Nanobody mutations against a methyltransferase DNA binding domain protein

The target is the methylated-DNA-[protein]-cysteine S-methyltransferase DNA binding domain-containing protein from Actinomycetes.

Target sequence: MVDPEPDEYSQDVLDLVERIPSGRVMSYGDIAEYLERGGPRQVGAVMAGWGGAVPWWRVVRADGRPPSCHEARALSHYASEATPMRPRSDRVDMRRARWEGPQGL

Starting nanobody, numbered sequentially along the chain: EVQLLESGGGEVQPGGSLRLSCAASGFTLSLGIMSWYRQAPGKQREWVSTIFGYEGIKYAESVKGRFTISRDNAKNTLYLQMSSLRAEDTAVYYCAKYNLGIPRRPEGKHSWGQGTLVTVKP

The predicted pose of the binder on its target:
């Protein structure tokens, strides 16, 4: 039977994503780096399975592209949250929008 | 302070339908990870269905196509519409909120309701 509860690593990923402020984003790699565990692929797997539990659109690819499965929904969220976007692009402006995580400690 | 109150259980004939409700207080249900579980006599508690706050619904294989989880955000209420009920669906049904966050809340990983009994008569 599929266990509906995220494992400990997945829970750590989800807890961090839940804390990303409106108008800010993290890449999959940013999350892995912050947690000091796993890599972008492992974070991606967590988001594929559990992303609906958190503000999933705030997790983007390193180049600012929205999550692939719900691009239109993600773009709508960025507009409503005033997330900095690259000019004439569907990509988030990572230089302006990247969140560094909860204050580093 | 988180409270979950289930209702809607009762006796039903095989093939029948029931709708369970779970009134939530102390949090905004639409932002939570909300689930139904059930426990038949002498068995372990078993996951039934989950609805995510932002997107997505999952069902246990044993109930797919027969049960529908939903919510009414204005009433802060979770629902389980059960149809095509079978004897093996007889159980106490529990509403549950999964608690994100570290450290975990004093109530553990889940906050549970008290349950509502569903009996499918032979």
């Amino acid at each position: 039977m599929v266990d509906p509860e995220p494992d400990e690593y997945s829970q750590d990923v989800l807890d961090l994503v839940e804390r990303i402020p409106s108008g800010r984003v993290m890449s999959y790699g940013d999350i892995a780096e912050y947690l000091e565990r796993g890599g972008p692929r492992q974070v991606g797997a967590v988001m594929a399975g559990w992303g609906g539990a958190v503000p999933w659109w705030r997790v983007v690819r390193a180049d600012g592209r929205p999550p692939s499965c719900h691009e239109a929904r993600a773009l709508s969220h960025y507009a409503s949250e005033a997330t900095p976007m690259r000019p004439r692009s569907d990509r988030v402006d990572m230089r302006r929008a990247r969140w560094e995580g909860p204050q580093g400690l | 302070e988180v409270q979950l109150l289930e209702s809607g259980g009762g006796e039903v004939q095989p093939g029948g339908s029931l709708r369970l409700s779970c009134a939530a207080s102390g949090f905004t249900l639409s932002l939570g990870i909300m689930s139904w579980y059930r426990q038949a006599p002498g068995k372990q508690r078993e996951w039934v269905s989950t609805i995510f706050g932002y997107e997505g619904i999952k069902y246990a294989e044993s109930v797919k196509g027969r049960f529908t989880i939903s919510r009414d955000n204005a009433k802060n209420t979770l629902y389980l519409q059960m149809s095509s009920l079978r004897a093996e669906d007889t159980a106490v049904y529990y509403c549950a909120k999964y608690n994100l966050g570290i450290p975990r809340r004093p109530e553990g990983k889940h906050s549970w309701g008290q349950g509502t009994l569903v009996t499918v008569k032979p």

All structures and binding outcomes here are computed predictions, not measurements.

1. Q: In which direction does Y54S shift affinity for the target? A: Downward; predicted affinity drops. In the starting design, our baseline, Y54 of CDR2 lies against target A53, V54, P55 and W57, and its backbone hydrogen-bonds to that of target G52. With serine, the complex cannot be modelled confidently. A small polar side chain probably leaves this largely hydrophobic patch uncovered.

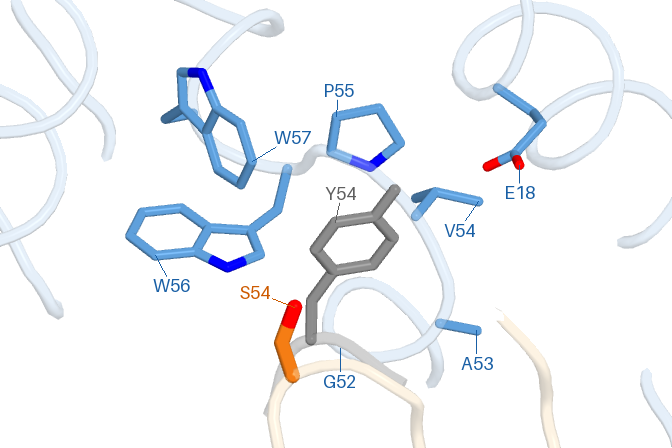
Y54S overlaid on the baseline pose near target G52, A53, V54, P55 and W57, with the old side chain gray, the new one orange and target residues blue. Only one of the repeated predictions is pictured each time, with dashes for its possible hydrogen bonds; the text counts only contacts that most of the models share.

2. Q: Would R104L help or hurt the interaction? A: Hurt, by prediction. R104 in CDR3 rests against target Q11 and forms a salt bridge with target D15, whereas leucine makes no consistent contact. Binder Y37 gains a hydrogen bond to target D3, but binder H110 loses its packing against target E5. Removing a positive charge beside an acidic surface may be the cost.

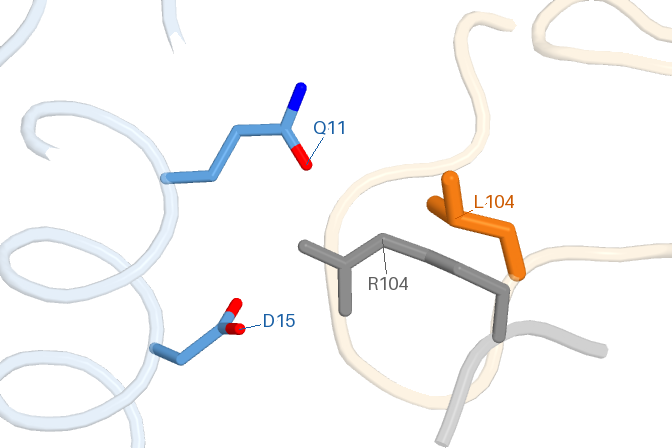
R104L with target Q11 and D15.

3. Q: How does E55Y rate as a change to binding? A: Harmful, the prediction suggests. E55 in CDR2 forms a salt bridge with target R73, touches and hydrogen-bonds to target H70, and shares a backbone hydrogen bond with target G52. The tyrosine variant has no reliable placement, plausibly because a bulky neutral ring cannot replace the acid that pairs with the arginine.

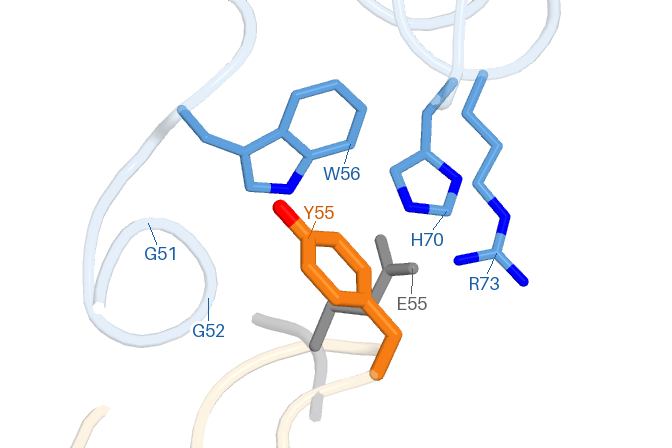
E55Y overlaid on the baseline pose near target G52, W56, H70 and R73.

4. Q: Could you please tell me whether F52Y loses or gains affinity relative to the baseline? A: It is predicted to lose a great deal. F52 in CDR2 sits against target W50, G52 and A53, and adding a single hydroxyl leaves the binding mode uncertain. The site may lack room for that group, or a partner to compensate for burying it.

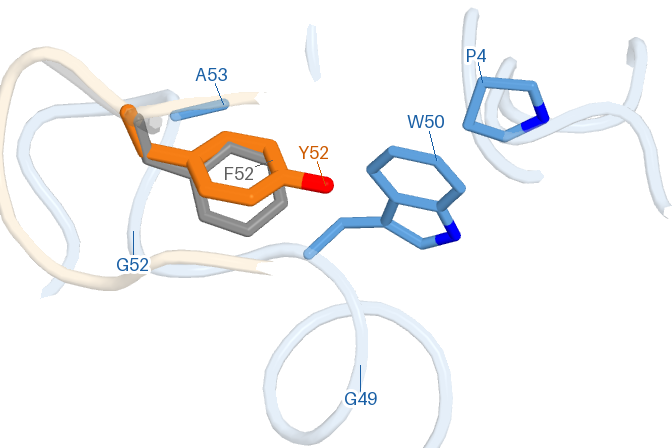
F52Y with target P4, G49, W50, G52 and A53.

5. Q: Which way does R104K move affinity? A: Neither way; predicted affinity is about the same, and the baseline keeps arginine. The CDR3 contacts from this position to target Q11 and D15 disappear, and lysine finds no lasting partner. Since leucine loses those contacts too and fares worse, positive charge near the acidic helix may matter more than a particular salt bridge.

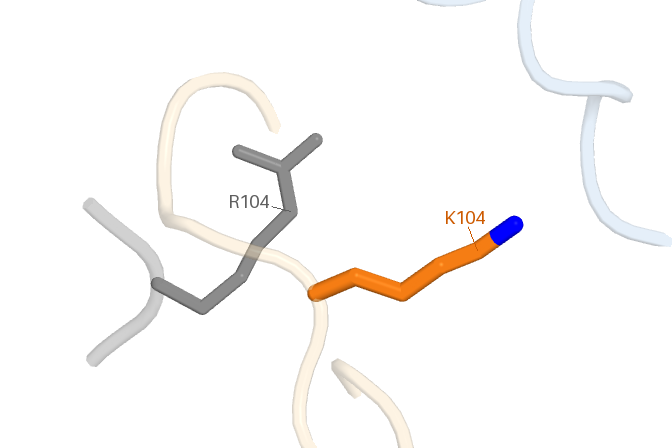
R104K with the old binder overlaid on the new pose and no target residue close enough to be drawn.

6. Q: Does I102T help or hurt the interaction with the target? A: It is expected to hurt. I102 in CDR3 only grazes target D15, yet the smaller, more polar threonine leaves the nanobody without a dependable pose. So faint a contact does not explain the result.

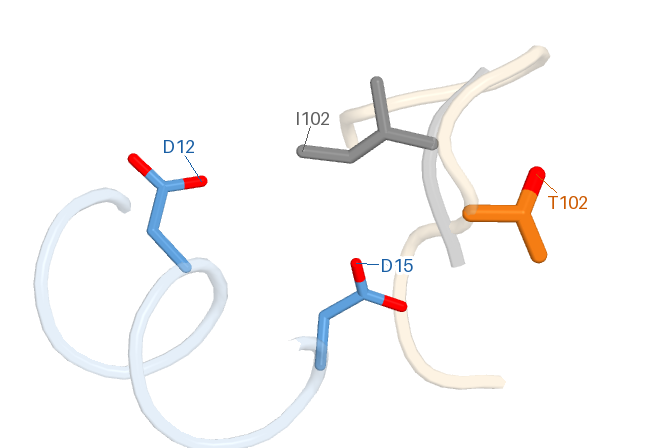
I102T with target D12 and D15.

7. Q: How would you rate L100F for binding? A: Harmful, as modelled. L100 in CDR3 lightly brushes target Q11, L14, D15 and V54. A larger hydrophobe might seem a way to tighten those contacts, but the variant cannot be placed with confidence. The rigid ring may be a poor match for the available space.

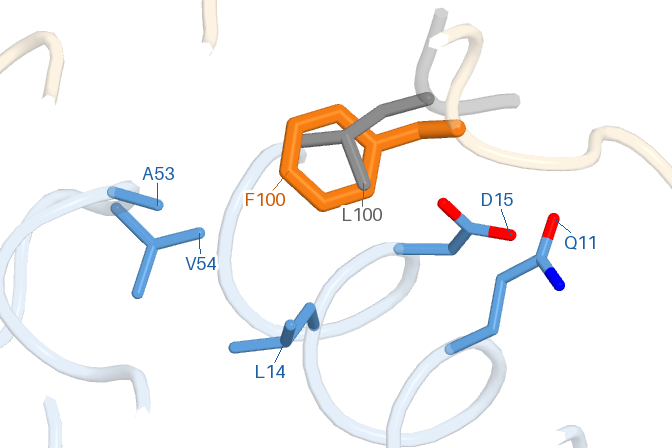
L100F with target Q11, L14, D15, A53 and V54.

8. Q: Does Y98G lose or gain affinity against the baseline? A: It loses heavily in the prediction. Y98 in CDR3 lies against target E5 and P6 and hydrogen-bonds to target Q11. No convincing complex emerges with glycine, which removes the whole side chain and may also loosen the base of the loop.

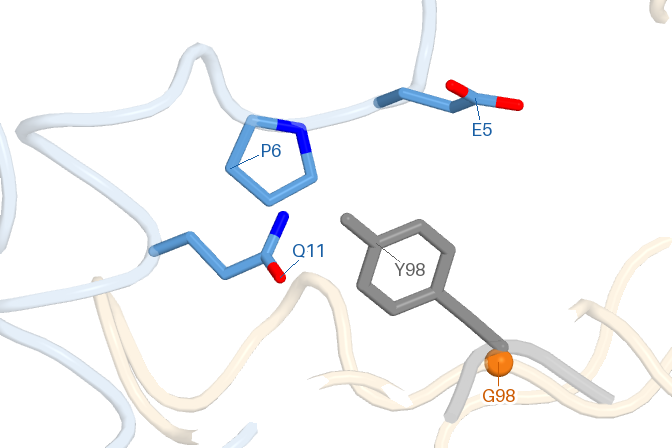
Y98G overlaid on the baseline pose near target E5, P6 and Q11.

9. Q: In which direction does F52N shift affinity? A: Downward; computed affinity falls. The CDR2 ring that covers target W50, G52 and A53 becomes a short amide, and the pose is left in doubt. The likely reason is that asparagine offers little nonpolar surface to the tryptophan and alanine.

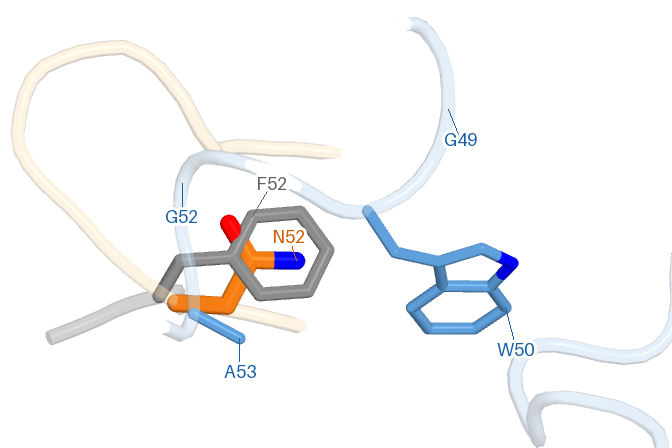
F52N overlaid on the baseline pose near target G49, W50, G52 and A53.

10. Q: Would L100R help or hurt? A: Hurt, according to the prediction. Leucine at this CDR3 position just reaches target Q11, L14, D15 and V54. Arginine could in principle pair with the aspartate, but no trustworthy pose supports that. Together with L100F, this suggests that the site prefers a modest aliphatic side chain to a larger one.

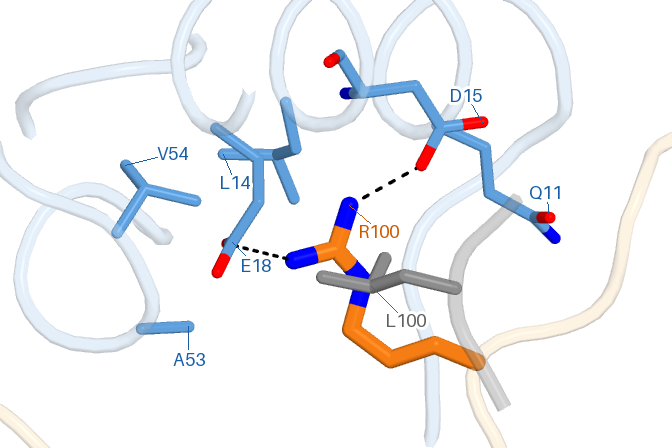
L100R with target Q11, L14, D15, E18 and V54.

11. Q: How does E55D rate as a modification? A: Beneficial, by prediction, and it enters the baseline. Aspartate keeps this CDR2 position's hydrogen bonds to target G52 and H70 and its salt bridge with target R73, while its packing moves from H70 to R73. The backbone of binder Y54 also gains a hydrogen bond to that arginine. In this setting, the shorter acid may draw the loop and the arginine closer together.

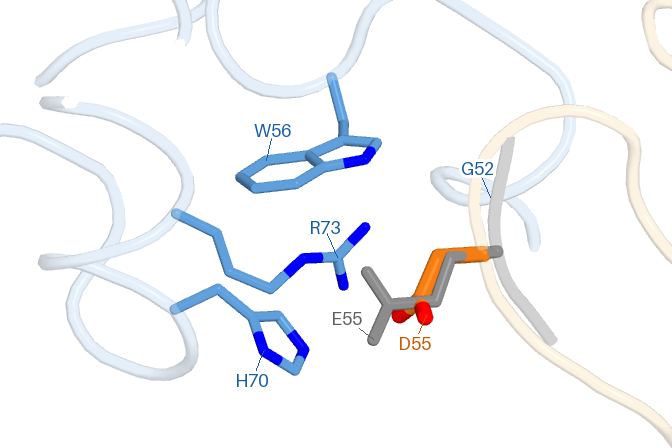
E55D with target G52, W56, H70 and R73.

12. Q: Could you tell me whether D55Q loses or gains affinity relative to the new baseline? A: Predicted affinity drops sharply. Binder D55 engages target G52, H70 and R73, whereas the glutamine variant has no well-defined binding mode. An amide can still make hydrogen bonds but cannot form a salt bridge, which points to the importance of the negative charge.

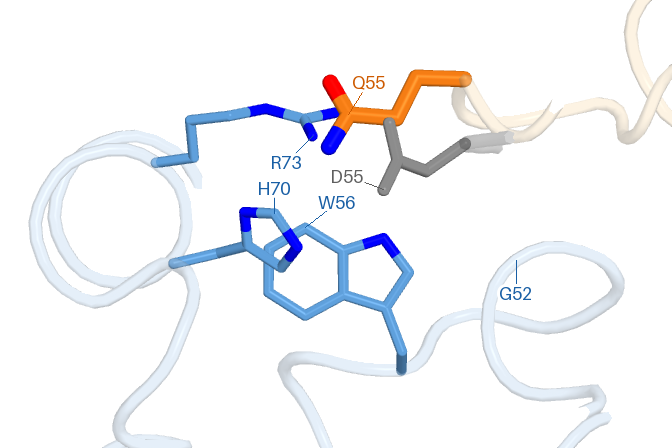
D55Q overlaid on the baseline pose near target G52, W56, H70 and R73.

13. Q: Which way does D55L push affinity? A: Far downward, as computed, and no credible pose results. Leucine branches much as aspartate does, but its side chain can neither hydrogen-bond to target H70 nor pair with target R73. Shape alone appears insufficient at this polar CDR2 contact.

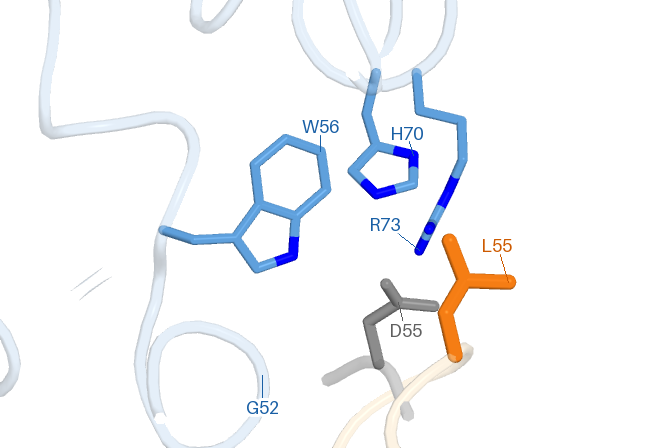
D55L overlaid on the baseline pose near target G52, W56, H70 and R73.

14. Q: Would F52Q help or hurt the interaction? A: It is predicted to hurt. Glutamine keeps the CDR2 packing against target W50 and G52, gives up that against A53, and hydrogen-bonds to the target backbone at G49, G52 and A53. The pose shifts, bringing binder I33 against target W50 and binder Y54 against target H70 and R73. However, Y54 loses its packing and backbone hydrogen bond with target G52, and binder Y37 leaves target P4. The new bonds apparently do not repay the lost contacts and the cost of burying an amide.

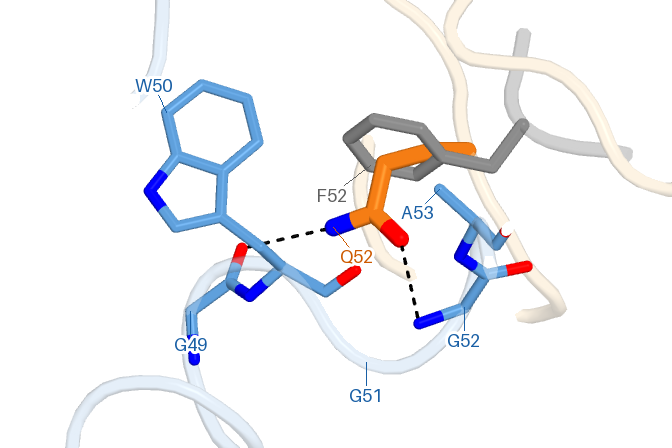
F52Q with target G49, W50, G51, G52 and A53.

15. Q: How should D55P be rated for binding? A: Very harmful, in the prediction. Proline removes the acid that meets target H70 and R73, and the nanobody can no longer be positioned reliably. It also restricts the backbone and lacks an amide hydrogen, so it may disrupt the CDR2 backbone bond to target G52.

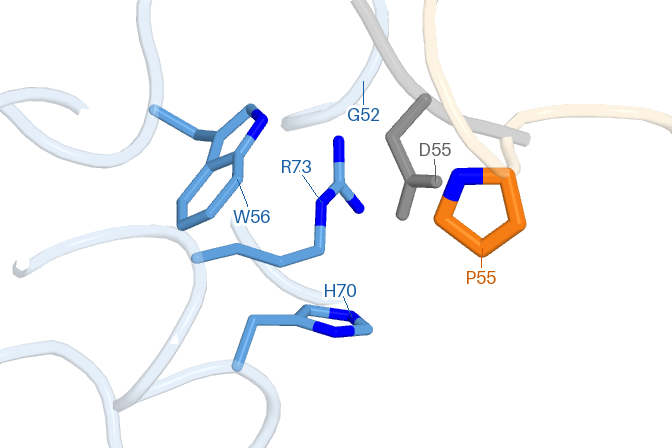
D55P overlaid on the baseline pose near target G52, W56, H70 and R73.

16. Q: Does F52L lose or gain affinity compared with the baseline? A: It gains predicted affinity and is carried forward with E55D. Leucine contacts target W50, G52 and A53, as phenylalanine does. Binder I33 now also reaches target P6 and W50, and binder G53 adds a backbone hydrogen bond to target G52, although binder Y37 loses its contact with target P4. A smaller side chain that remains hydrophobic seems to let CDR2 settle closer.

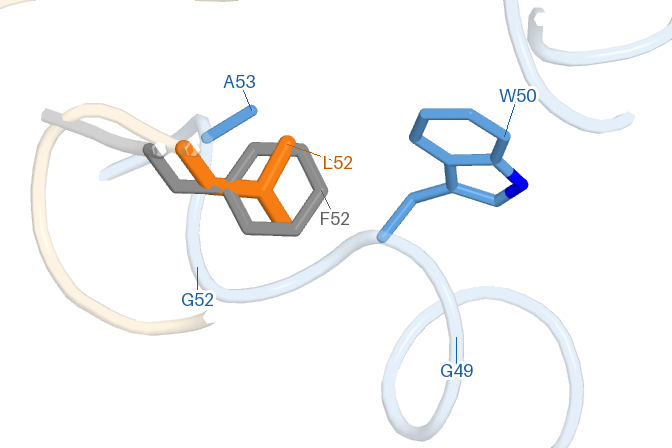
F52L with target G49, W50, G52 and A53.

17. Q: In which direction does Y98F shift affinity? A: Upward; modelled affinity rises, and the mutation joins the baseline. The CDR3 ring still lies against target E5, P6 and Q11, giving up only the hydrogen bond to Q11. Read alongside Y98G, this suggests that the ring does the useful work. The hydroxyl may cost more to strip of water than its bond returns.

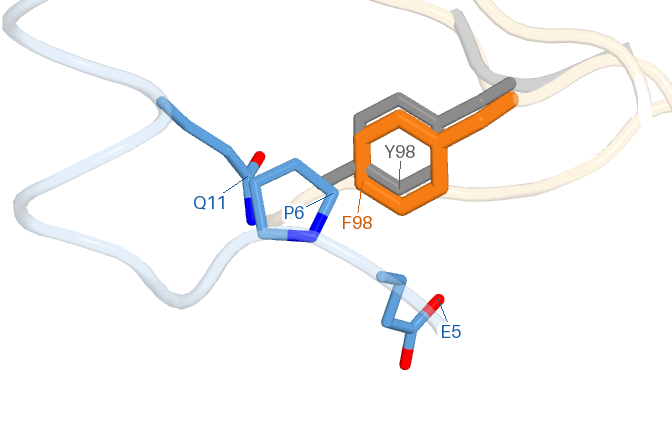
Y98F with target E5, P6 and Q11.

18. Q: Would D55E help or hurt the interaction? A: Neither, really; predicted binding is about the same, so aspartate stays. Glutamate preserves the CDR2 bonds to target G52, H70 and R73 and leans on H70 instead of R73, while binder G53 loses its backbone bond to target G52. The advantage of aspartate in trial 11 thus seems to depend on the surrounding sequence, with charge mattering more consistently than length.

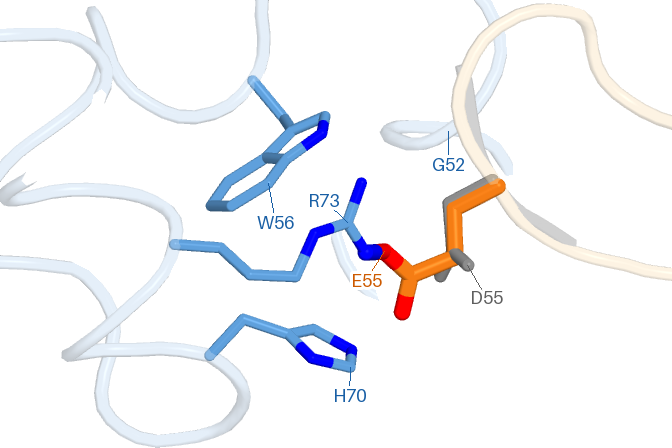
D55E with target G52, W56, H70 and R73.

The best design overall is F52L/E55D/Y98F, which has a confidently modelled interface and ranks far above the start in predicted binding.

Final sequence: EVQLLESGGGEVQPGGSLRLSCAASGFTLSLGIMSWYRQAPGKQREWVSTILGYDGIKYAESVKGRFTISRDNAKNTLYLQMSSLRAEDTAVYYCAKFNLGIPRRPEGKHSWGQGTLVTVKP

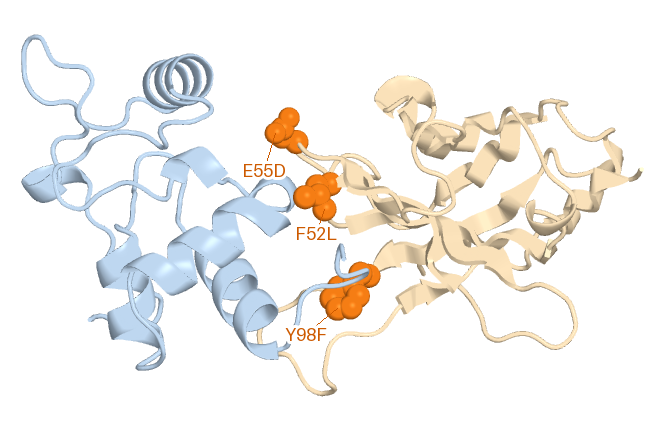
The whole final complex, with the target pale blue, the binder pale orange and the side chains that differ from the start as orange spheres.

What does this target want from a binder? The predictions favor a CDR2 that fits closely around target G52, with backbone hydrogen bonds from binder G53, Y54 and D55. At binder position 52 they prefer a compact hydrophobe against target W50 and A53, with leucine ahead of phenylalanine. Position 54 does better with tyrosine than serine over the target stretch from A53 to W57. Position 55 calls for an acid facing target H70 and R73, and aspartate matches or beats glutamate.

In CDR3, the predictions favor a plain aromatic ring at position 98 against target E5, P6 and Q11. They also favor keeping aliphatic L100 and I102: in the final model, the former meets target Q11 and L14 and the latter target D15 and R19. Position 104 suits a positive charge, and the retained arginine forms salt bridges with target D12 and D15.

The changes to avoid, by these predictions, are polar side chains at binder position 52, small ones at 54 or 98, larger ones at 100, threonine at 102, and loss of charge at 55 or 104.